# Nanobody design against a Nannocystis DUF4180 protein

The surface that this nanobody covers combines a helical face, carrying both charged and hydrophobic side chains, with a neighbouring loop and a short strand. It belongs to a DUF4180 domain-containing protein from Nannocystis, and the sequence shown may be one domain of that protein.

Target sequence: MTAPQLRQIGATQILVLPDTGPSIGTVDDAIQLIGDASGSGADTVVIPVARLHSDFLVLRTRMAGEFTQKFVIYQRRLVLLGDLSLALIDSDALRDYVREANRGDSVWFFADWPELERRLAGDPG

Starting nanobody: QVQLQESGGGLVQAGGSLRLSCAASGSISSLDDMGWYRQAPGKEREFVAGIILGSFTLYADSVKGRFTISRDNAKNTVYLQMNSLKPEDTAVYYCAVKGNYFGASYIGNEGSVDYWGQGTQVTVSS

Backbone model:
């Protein structure tokens, strides 16, 4: 729980960040995580939502957009894992962002690990 | 259009359990949220539980810790497991669905609900 861990679901190799640690949200953070994933052979990075900088989900700050763009450019999947229910009821922009992200293959938002497992089982490619 | 078929209601003793199901069919590719409302006699219909954007659960305070909402995406079905039932839970329970249209709303806002089930009676006797 105190260090990143590698986990595997089917053919997907996942770098899982711990629930505690410095806040995450900058482009430099994204580049570091993508490098860590590449060095570990992971194509997917899971970040607990509790690790996110407080401005990350405030979409007018562009923090989420700039952060997630790096994962798209470097062809790594990003999963933000945790309870977003309260943020989603408070922000139309966030609701729309999460809906569209989850329709694609690059950035996913899920409440818990079993939901991620179900999504990867339905998208074996 | 979306059709909703509810099941699982009935009569149960206080402290007991029931599991409600709601299966959605029809034009279901555009569903955002699914959940449950309830209406007791003489009261306004109230939100019980919902799954927002297919993943994030939300509960009314009165049912937290006793009710659990879940879903089976392969069957387009949402379930409400109701444990530790109290006479105050007696109501008609309605499945509710919000579609994927532009807007600020979520299933906990009753005005945002696009489709309703016919309702299923839950009666909790003391």
């Amino acid at each position: 729980m105190t260090a990143p861990q590698l986990r595997q679901i089917g053919a997907t190799q996942i770098l899982v960040l711990p629930d505690t640690g410095p806040s995450i949200g900058t482009v430099d953070d994204a580049i570091q995580l993508i490098g860590d994933a590449s060095g570990s052979g992971a194509d997917t990075v899971v970040i607990p939502v509790a690790r996110l900088h407080s401005d990350f989900l405030v979409l007018r700050t562009r923090m989420a957009g700039e952060f997630t763009q790096k994962f798209v450019i470097y062809q790594r999947r990003l999963v933000l894992l945790g309870d977003l229910s309260l943020a989603l009821i408070d922000s139309d922009a966030l609701r729309d962002y999460v809906r569209e992200a989850n329709r694609g293959d690059s950035v996913w938002f899920f409440a818990d690990w079993p939901e991620l497992e179900r999504r990867l089982a339905g998208d074996p490619g | 259009q979306v059709q909703l078929q509810e099941s699982g209601g009935g009569l149960v003793q206080a402290g007991g359990s029931l599991r409600l199901s709601c299966a959605a069919s029809g034009s279901i590719s555009s569903l955002d949220d699914m959940g449950w409302y309830r209406q007791a006699p003489g009261k306004e219909r109230e939100f019980v539980a919902g799954i927002i954007l297919g993943s994030f659960t939300l509960y009314a305070d009165s049912v937290k810790g006793r009710f659990t909402i879940s879903r089976d995406n392969a069957k387009n079905t949402v379930y409400l497991q109701m444990n530790s039932l109290k006479p105050e839970d007696t109501a008609v329970y309605y499945c509710a669905v919000k579609g994927n249209y532009f807007g600020a709303s979520y299933i906990g806002n009753e005005g945002s609900v696009d489709y309703w089930g016919q309702g299923t009676q839950v009666t909790v006797s003391s």

Residues are numbered sequentially along each chain, without an antibody numbering scheme. All structures and binding effects here are computed, and none is measured. Each candidate carries mutations made in the incumbent, the best design so far, and is compared with it.

## The charged helix and the loops around it

The first candidate combines Asp32 to Tyr in CDR1 with Gly103 to Asp in CDR3. Asp32 forms salt bridges with the target's Arg95 and Arg99, while Gly103 grazes target Asp92. Predicted binding is much weaker, and no reliable pose emerges. Removing an acid from beside the arginines and adding one near an aspartate could both be costly.

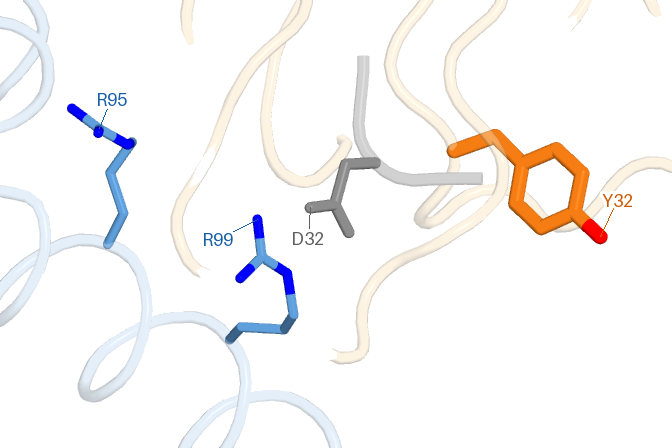
Asp32 to Tyr beside target Arg95 and Arg99, with the old side chain gray, the new one orange and target residues blue. Each close-up shows one of several predicted models, with close polar atoms joined by dashes; the text follows the consensus of the predictions, so the two can differ.

Gly99 to Leu alters a CDR3 residue with no consistent target contact. This candidate underperforms in silico. Leu99 also stays off the target, but Asp32 loses its salt bridges while other contacts form, including binder Leu53 against target Arg99. The effect is probably indirect, through loop shape.

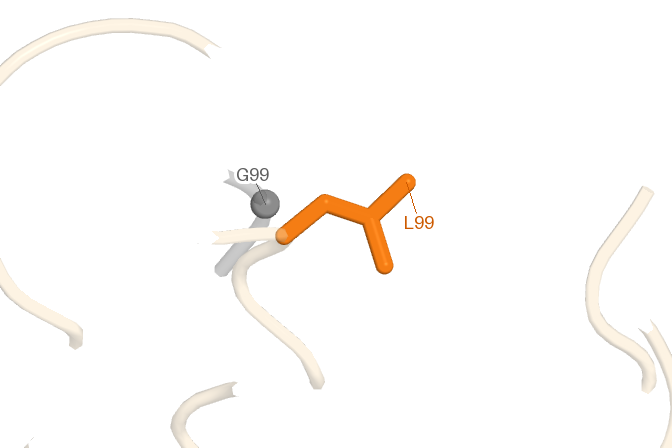
Gly99 to Leu, with no target residue near enough to draw.

The next candidate carries Ser55 to Gly, Ile107 to Arg, Asn109 to Phe and Val113 to Ala. Ser55, in CDR2, hydrogen-bonds to the backbone of target Ala111, and the others make no lasting contact. The modelled interface deteriorates sharply. Gly55 only brushes target Ala111 and Glu115, the pose shifts, and binder Leu53 leaves target Leu88 and Arg95. No single mutation can be blamed.

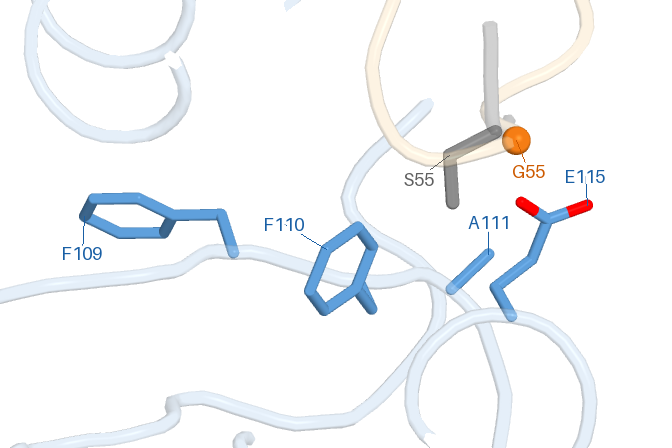
Ser55 to Gly near target Phe109, Phe110, Ala111 and Glu115.

Ser105 to Gly changes a CDR3 residue whose backbone hydrogen-bonds to target Arg95. Predicted binding is stronger, and this candidate becomes the incumbent. The Gly105 backbone bonds to target Asp92 as well as Arg95, probably because glycine lets the loop bend or approach more closely.

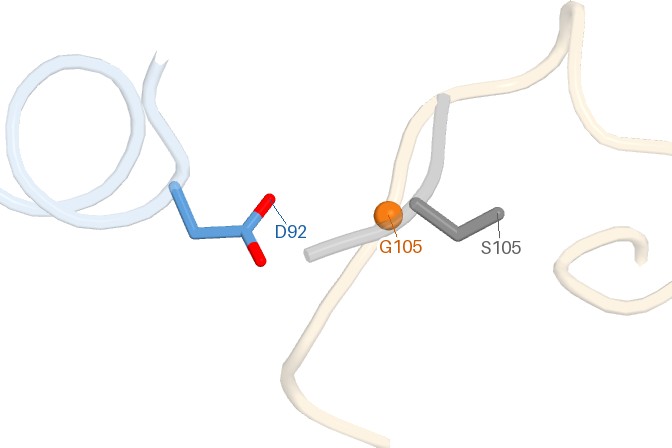
Ser105 to Gly beside target Asp92.

## CDR2 at the loop and strand

One candidate pairs Ser55 to Leu with Phe56 to Asn. Ser55 holds its bond to target Ala111, and Phe56 lies among target Asp83, Leu84, Ser85, Leu88, Phe109, Phe110 and Ala111. The pair is expected to reduce affinity greatly. Leu55 rests against target Phe109 and Phe110, and Asn56 bonds to the backbone of target Gly82 and Leu84 but no longer reaches Leu88 or the strand. These new bonds seem a poor exchange for a buried ring.

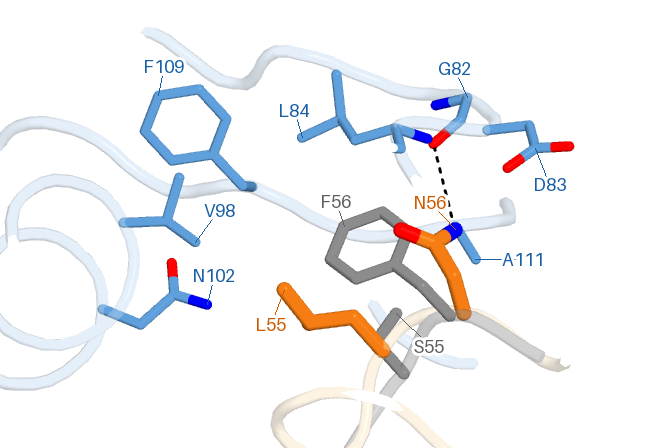
Phe56 to Asn and Ser55 to Leu among target Gly82, Asp83, Leu84, Val98, Asn102, Phe109 and Ala111.

Ser55 to Asn with Phe56 to Thr replaces the same hydrogen-bonding serine and the same ring. The candidate underperforms badly in silico, and its placement on the target is uncertain. Loss of the ring is the common thread, although position 55 changes both times.

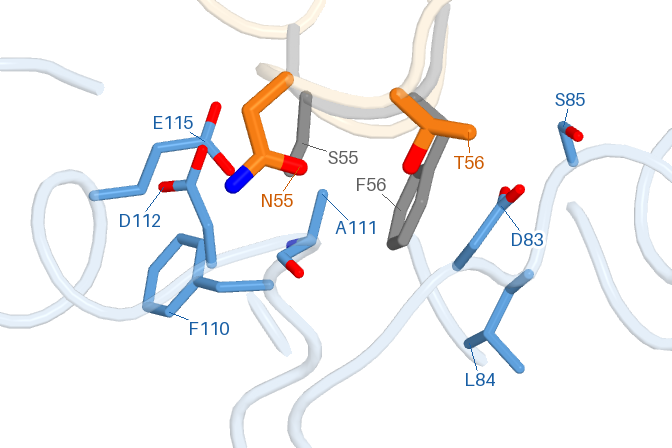
Phe56 to Thr and Ser55 to Asn, overlaid on the incumbent's pose near target Asp83, Leu84, Ser85, Phe110, Ala111, Asp112 and Glu115.

Ser55 to Gln changes only the residue bonded to target Ala111. Predicted binding is about the same, so the incumbent stays. Gln55 bonds to the backbone of target Phe109 and Ala111 and lies against Phe110 and Glu115. Meanwhile binder Asp32 loses its salt bridges and Ile52 leaves target Leu88, so gains and losses may cancel.

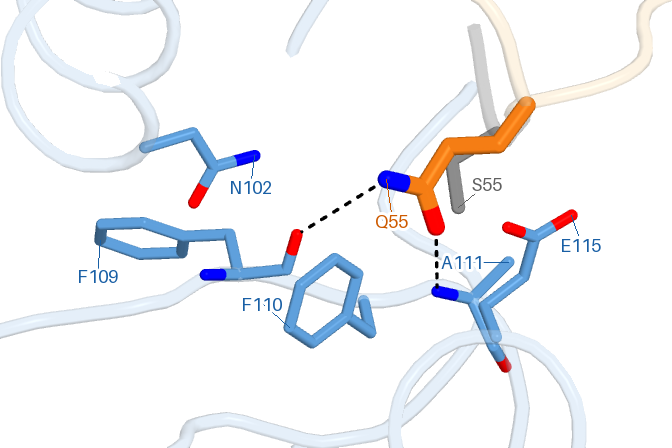
Ser55 to Gln near target Asn102, Phe109, Phe110, Ala111 and Glu115.

## CDR3 and CDR1 along the helical face

Asp32 to Gln, Asn100 to Gln, Gly103 to Ser and Tyr106 to Phe come together. Asp32 pairs with both target arginines, Asn100 leans on Arg99, Gly103 skims it, and Tyr106 sits against target Ile89. Predicted binding is far weaker. Phe106 touches target Ile89 and Arg95, but the other new residues all disengage. Lost contact with the arginines is a plausible cause, though the mutations cannot be separated.

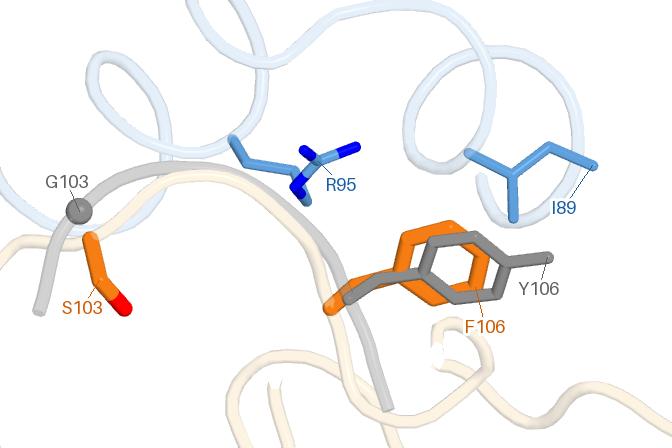
Tyr106 to Phe and Gly103 to Ser, with target Ile89 and Arg95.

Tyr106 to Val exchanges the ring on target Ile89 for a small branched side chain. The modelled interface deteriorates. Val106 still meets Ile89 and adds target Arg95, so the contacts offer no clear explanation. A flat ring may cover this spot better, and binder Lys98 now presses against the like-charged Arg95.

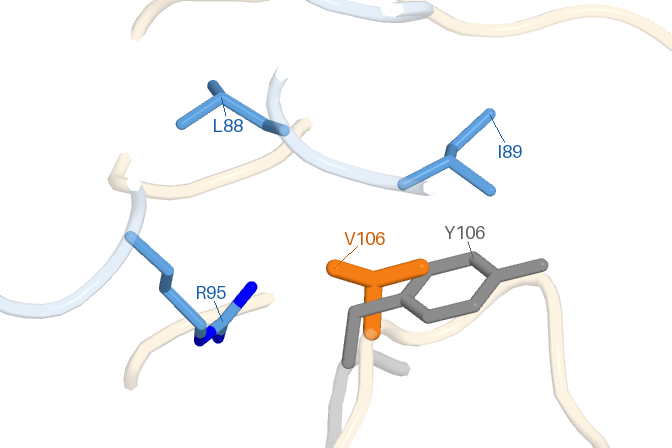
Tyr106 to Val near target Leu88, Ile89 and Arg95.

Another candidate joins Ser55 to Ile and Tyr106 to His, at the residues contacting target Ala111 and Ile89 respectively. It outperforms the incumbent in silico and takes its place. Ile55 trades the hydrogen bond for packing against target Phe110 and Ala111, His106 keeps a ring on Ile89, and binder Ala104 meets target Asp92. Nonpolar contact with the strand may help, but neither mutation is tested alone.

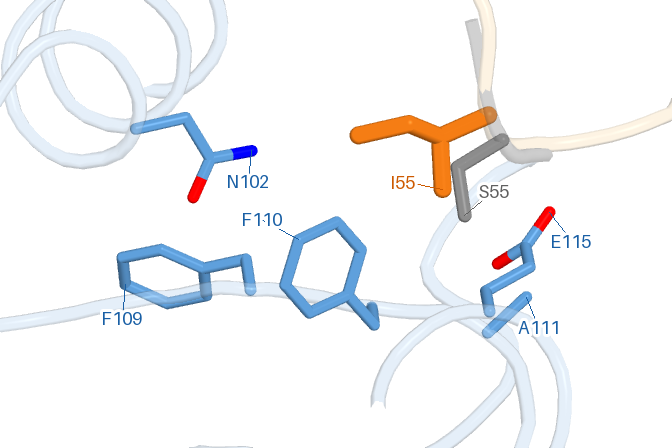
Ser55 to Ile near target Asn102, Phe109, Phe110, Ala111 and Glu115.

Asp33 to Leu replaces a CDR1 residue that forms a salt bridge with target Arg95. This mutation is expected to reduce affinity severely, and the complex cannot be modelled with confidence. Since nothing else changes, the result suggests that Arg95 needs an acidic partner here.

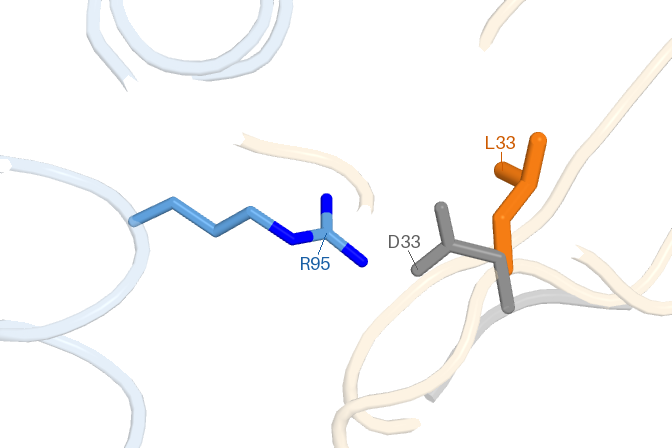
Asp33 to Leu, overlaid on the incumbent's pose beside target Arg95.

## CDR2 and the patch around target Leu88

Ile52 to Leu, Leu53 to Thr, Phe56 to Leu and Gly105 to Trp form the next candidate. Ile52, Leu53 and Phe56 all touch target Leu88, Leu53 also reaches Arg95 and Val98, and Gly105 bonds to target Asp92 and Arg95. Predicted binding is much weaker, with no dependable pose. Thinner hydrophobic packing and a bulky residue in place of the glycine are both possible causes.

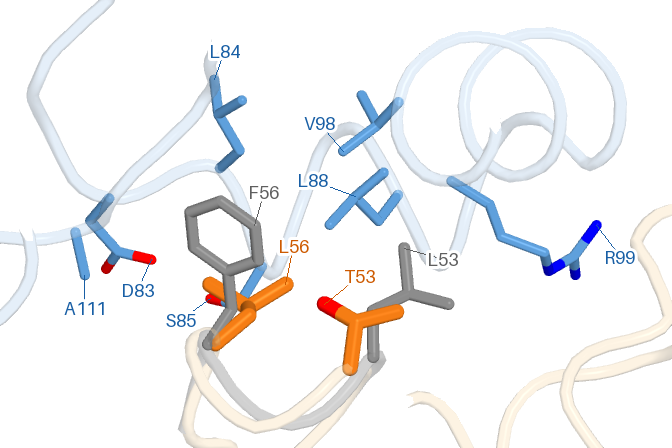
Phe56 to Leu and Leu53 to Thr, overlaid on the incumbent's pose among target Asp83, Leu84, Ser85, Leu88, Val98, Arg99 and Ala111.

A further candidate combines Ile55 to Gln, Phe56 to Tyr, Thr57 to Ser and Gly99 to Leu. Ile55 lies on target Phe110 and Ala111, Phe56 spans target Leu84, Ser85, Leu88 and the strand, Thr57 grazes Ser85, and Gly99 is off the target. The modelled interface improves, and the whole set passes into the new incumbent.

Gln55 bonds to the backbone of target Phe109 and Ala111, Tyr56 keeps a ring in the same site while reaching target Asp83, and binder Leu58 meets target Ile89. Ser57 and Leu99 contribute little direct contact. In earlier backgrounds Gln55 alone is neutral and Leu99 alone is unfavorable, so the gain may come from Tyr56, Ser57 or the combination.

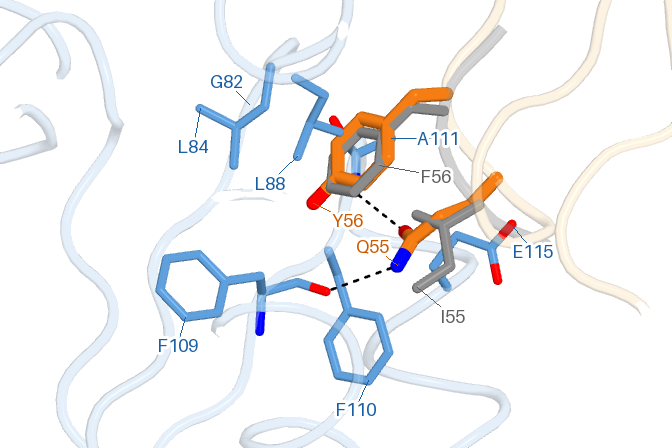
Phe56 to Tyr and Ile55 to Gln among target Gly82, Leu84, Leu88, Phe109, Phe110, Ala111 and Glu115.

Asp32 to Arg comes with Leu53 to Ile. Asp32 pairs with target Arg95 and Arg99, and Leu53 nestles against target Leu88, Arg95 and Val98. The candidate underperforms by a wide margin in silico and yields no trustworthy pose. Repulsion between Arg32 and the target arginines is a likely cause, though the reshaped side chain at 53 may contribute.

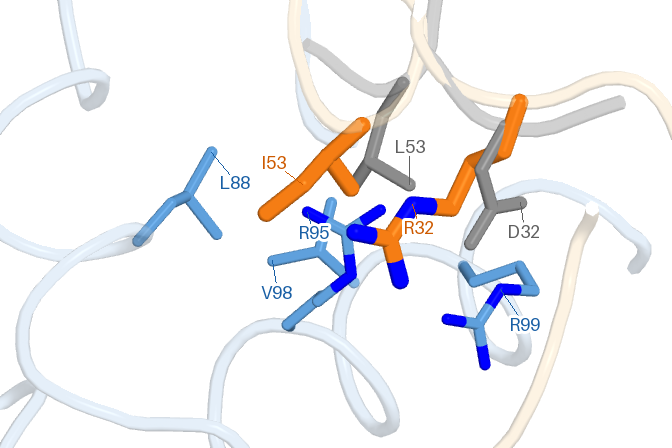
Leu53 to Ile and Asp32 to Arg, overlaid on the incumbent's pose near target Leu88, Arg95, Val98 and Arg99.

Ile52 to Leu moves the branch point of a side chain resting on target Leu88. Predicted binding is weaker. Leu52 makes only glancing contact with target Leu88 and Ile89, Asp32 loses its salt bridges, and binder Asn100 leaves target Arg99. Isoleucine's shape may help position the surrounding loops.

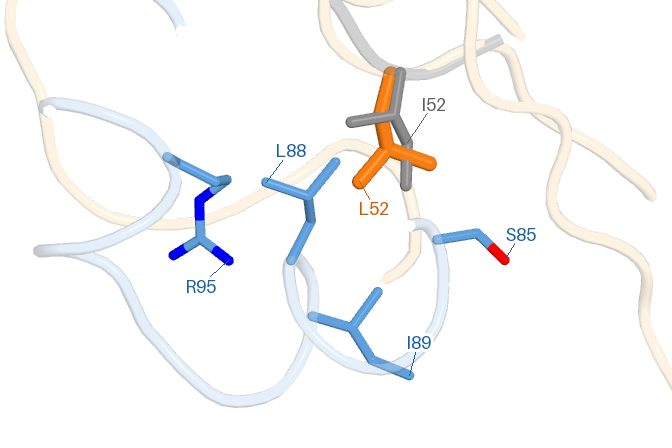
Ile52 to Leu near target Ser85, Leu88, Ile89 and Arg95.

Gly54 to Leu adds a side chain where CDR2 just brushes target Glu115. The mutation is expected to reduce affinity. Leu54 finds no stable partner, although the backbone of binder Ser57 gains a bond to target Ser85. The contacts do not explain the loss, and the turn may simply favor glycine.

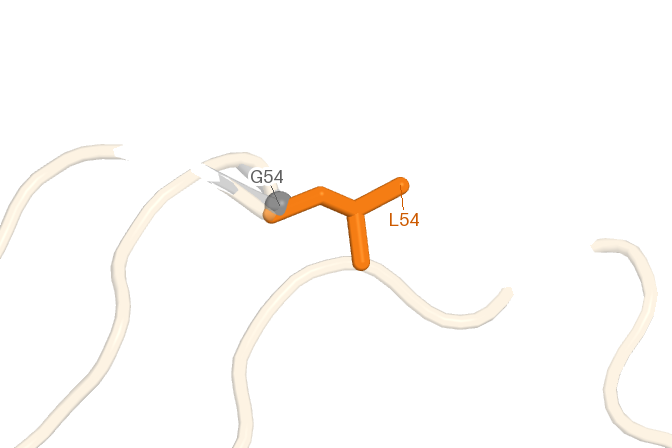
Gly54 to Leu, with no target residue within drawing range.

## The base of CDR3

Lys98 to Asp reverses the charge of a binder residue that lightly touches target Arg95. The modelled interface deteriorates greatly. Asp98 does not engage the arginine, and the pose shifts. Binder Asn100 and Tyr101 move onto Arg95, while Asp32 and Gly105 lose their bonds to it. Despite its like charge, Lys98 may help organize the loops, perhaps by balancing the CDR1 acids.

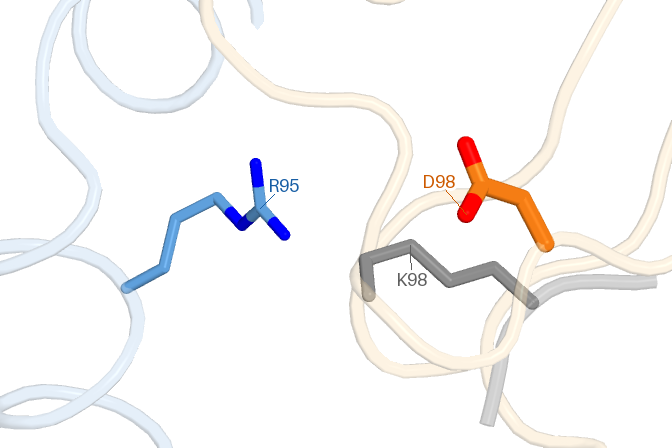
Lys98 to Asp beside target Arg95.

## The overall best design

The best design carries Ser55 to Gln, Phe56 to Tyr, Thr57 to Ser, Gly99 to Leu, Ser105 to Gly and Tyr106 to His. Its predicted binding is far stronger than that of the starting nanobody, and its interface is modelled with confidence. Framework Arg71 also forms a salt bridge with target Glu115, though it sits near the like-charged Arg118.

Final nanobody: QVQLQESGGGLVQAGGSLRLSCAASGSISSLDDMGWYRQAPGKEREFVAGIILGQYSLYADSVKGRFTISRDNAKNTVYLQMNSLKPEDTAVYYCAVKLNYFGAGHIGNEGSVDYWGQGTQVTVSS

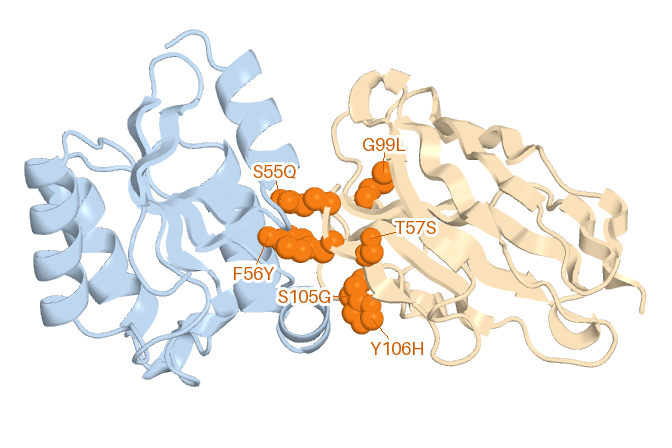
The whole final complex, with the target pale blue, the binder pale orange and side chains that differ from the start as orange spheres.

## What the target wants

The predictions favor acids at binder positions 32 and 33, facing target Arg95 and Arg99, with the most direct evidence for Asp33. Around target Leu88 they favor Ile52, Leu53 and an aromatic ring at 56 that spans the loop and strand. Position 55 is more permissive, accepting glutamine that bonds to the strand backbone or isoleucine that lies against it. In CDR3, they favor Gly105, whose backbone meets target Asp92 and Arg95, and a ring such as histidine or tyrosine at 106 over target Ile89.

The predictions argue against neutralizing or reversing the CDR1 acids, giving up the ring at 56 or 106, and replacing Gly54 with a bulky residue. They also favor keeping Lys98, even though an acid looks like the better match for the nearby target arginine.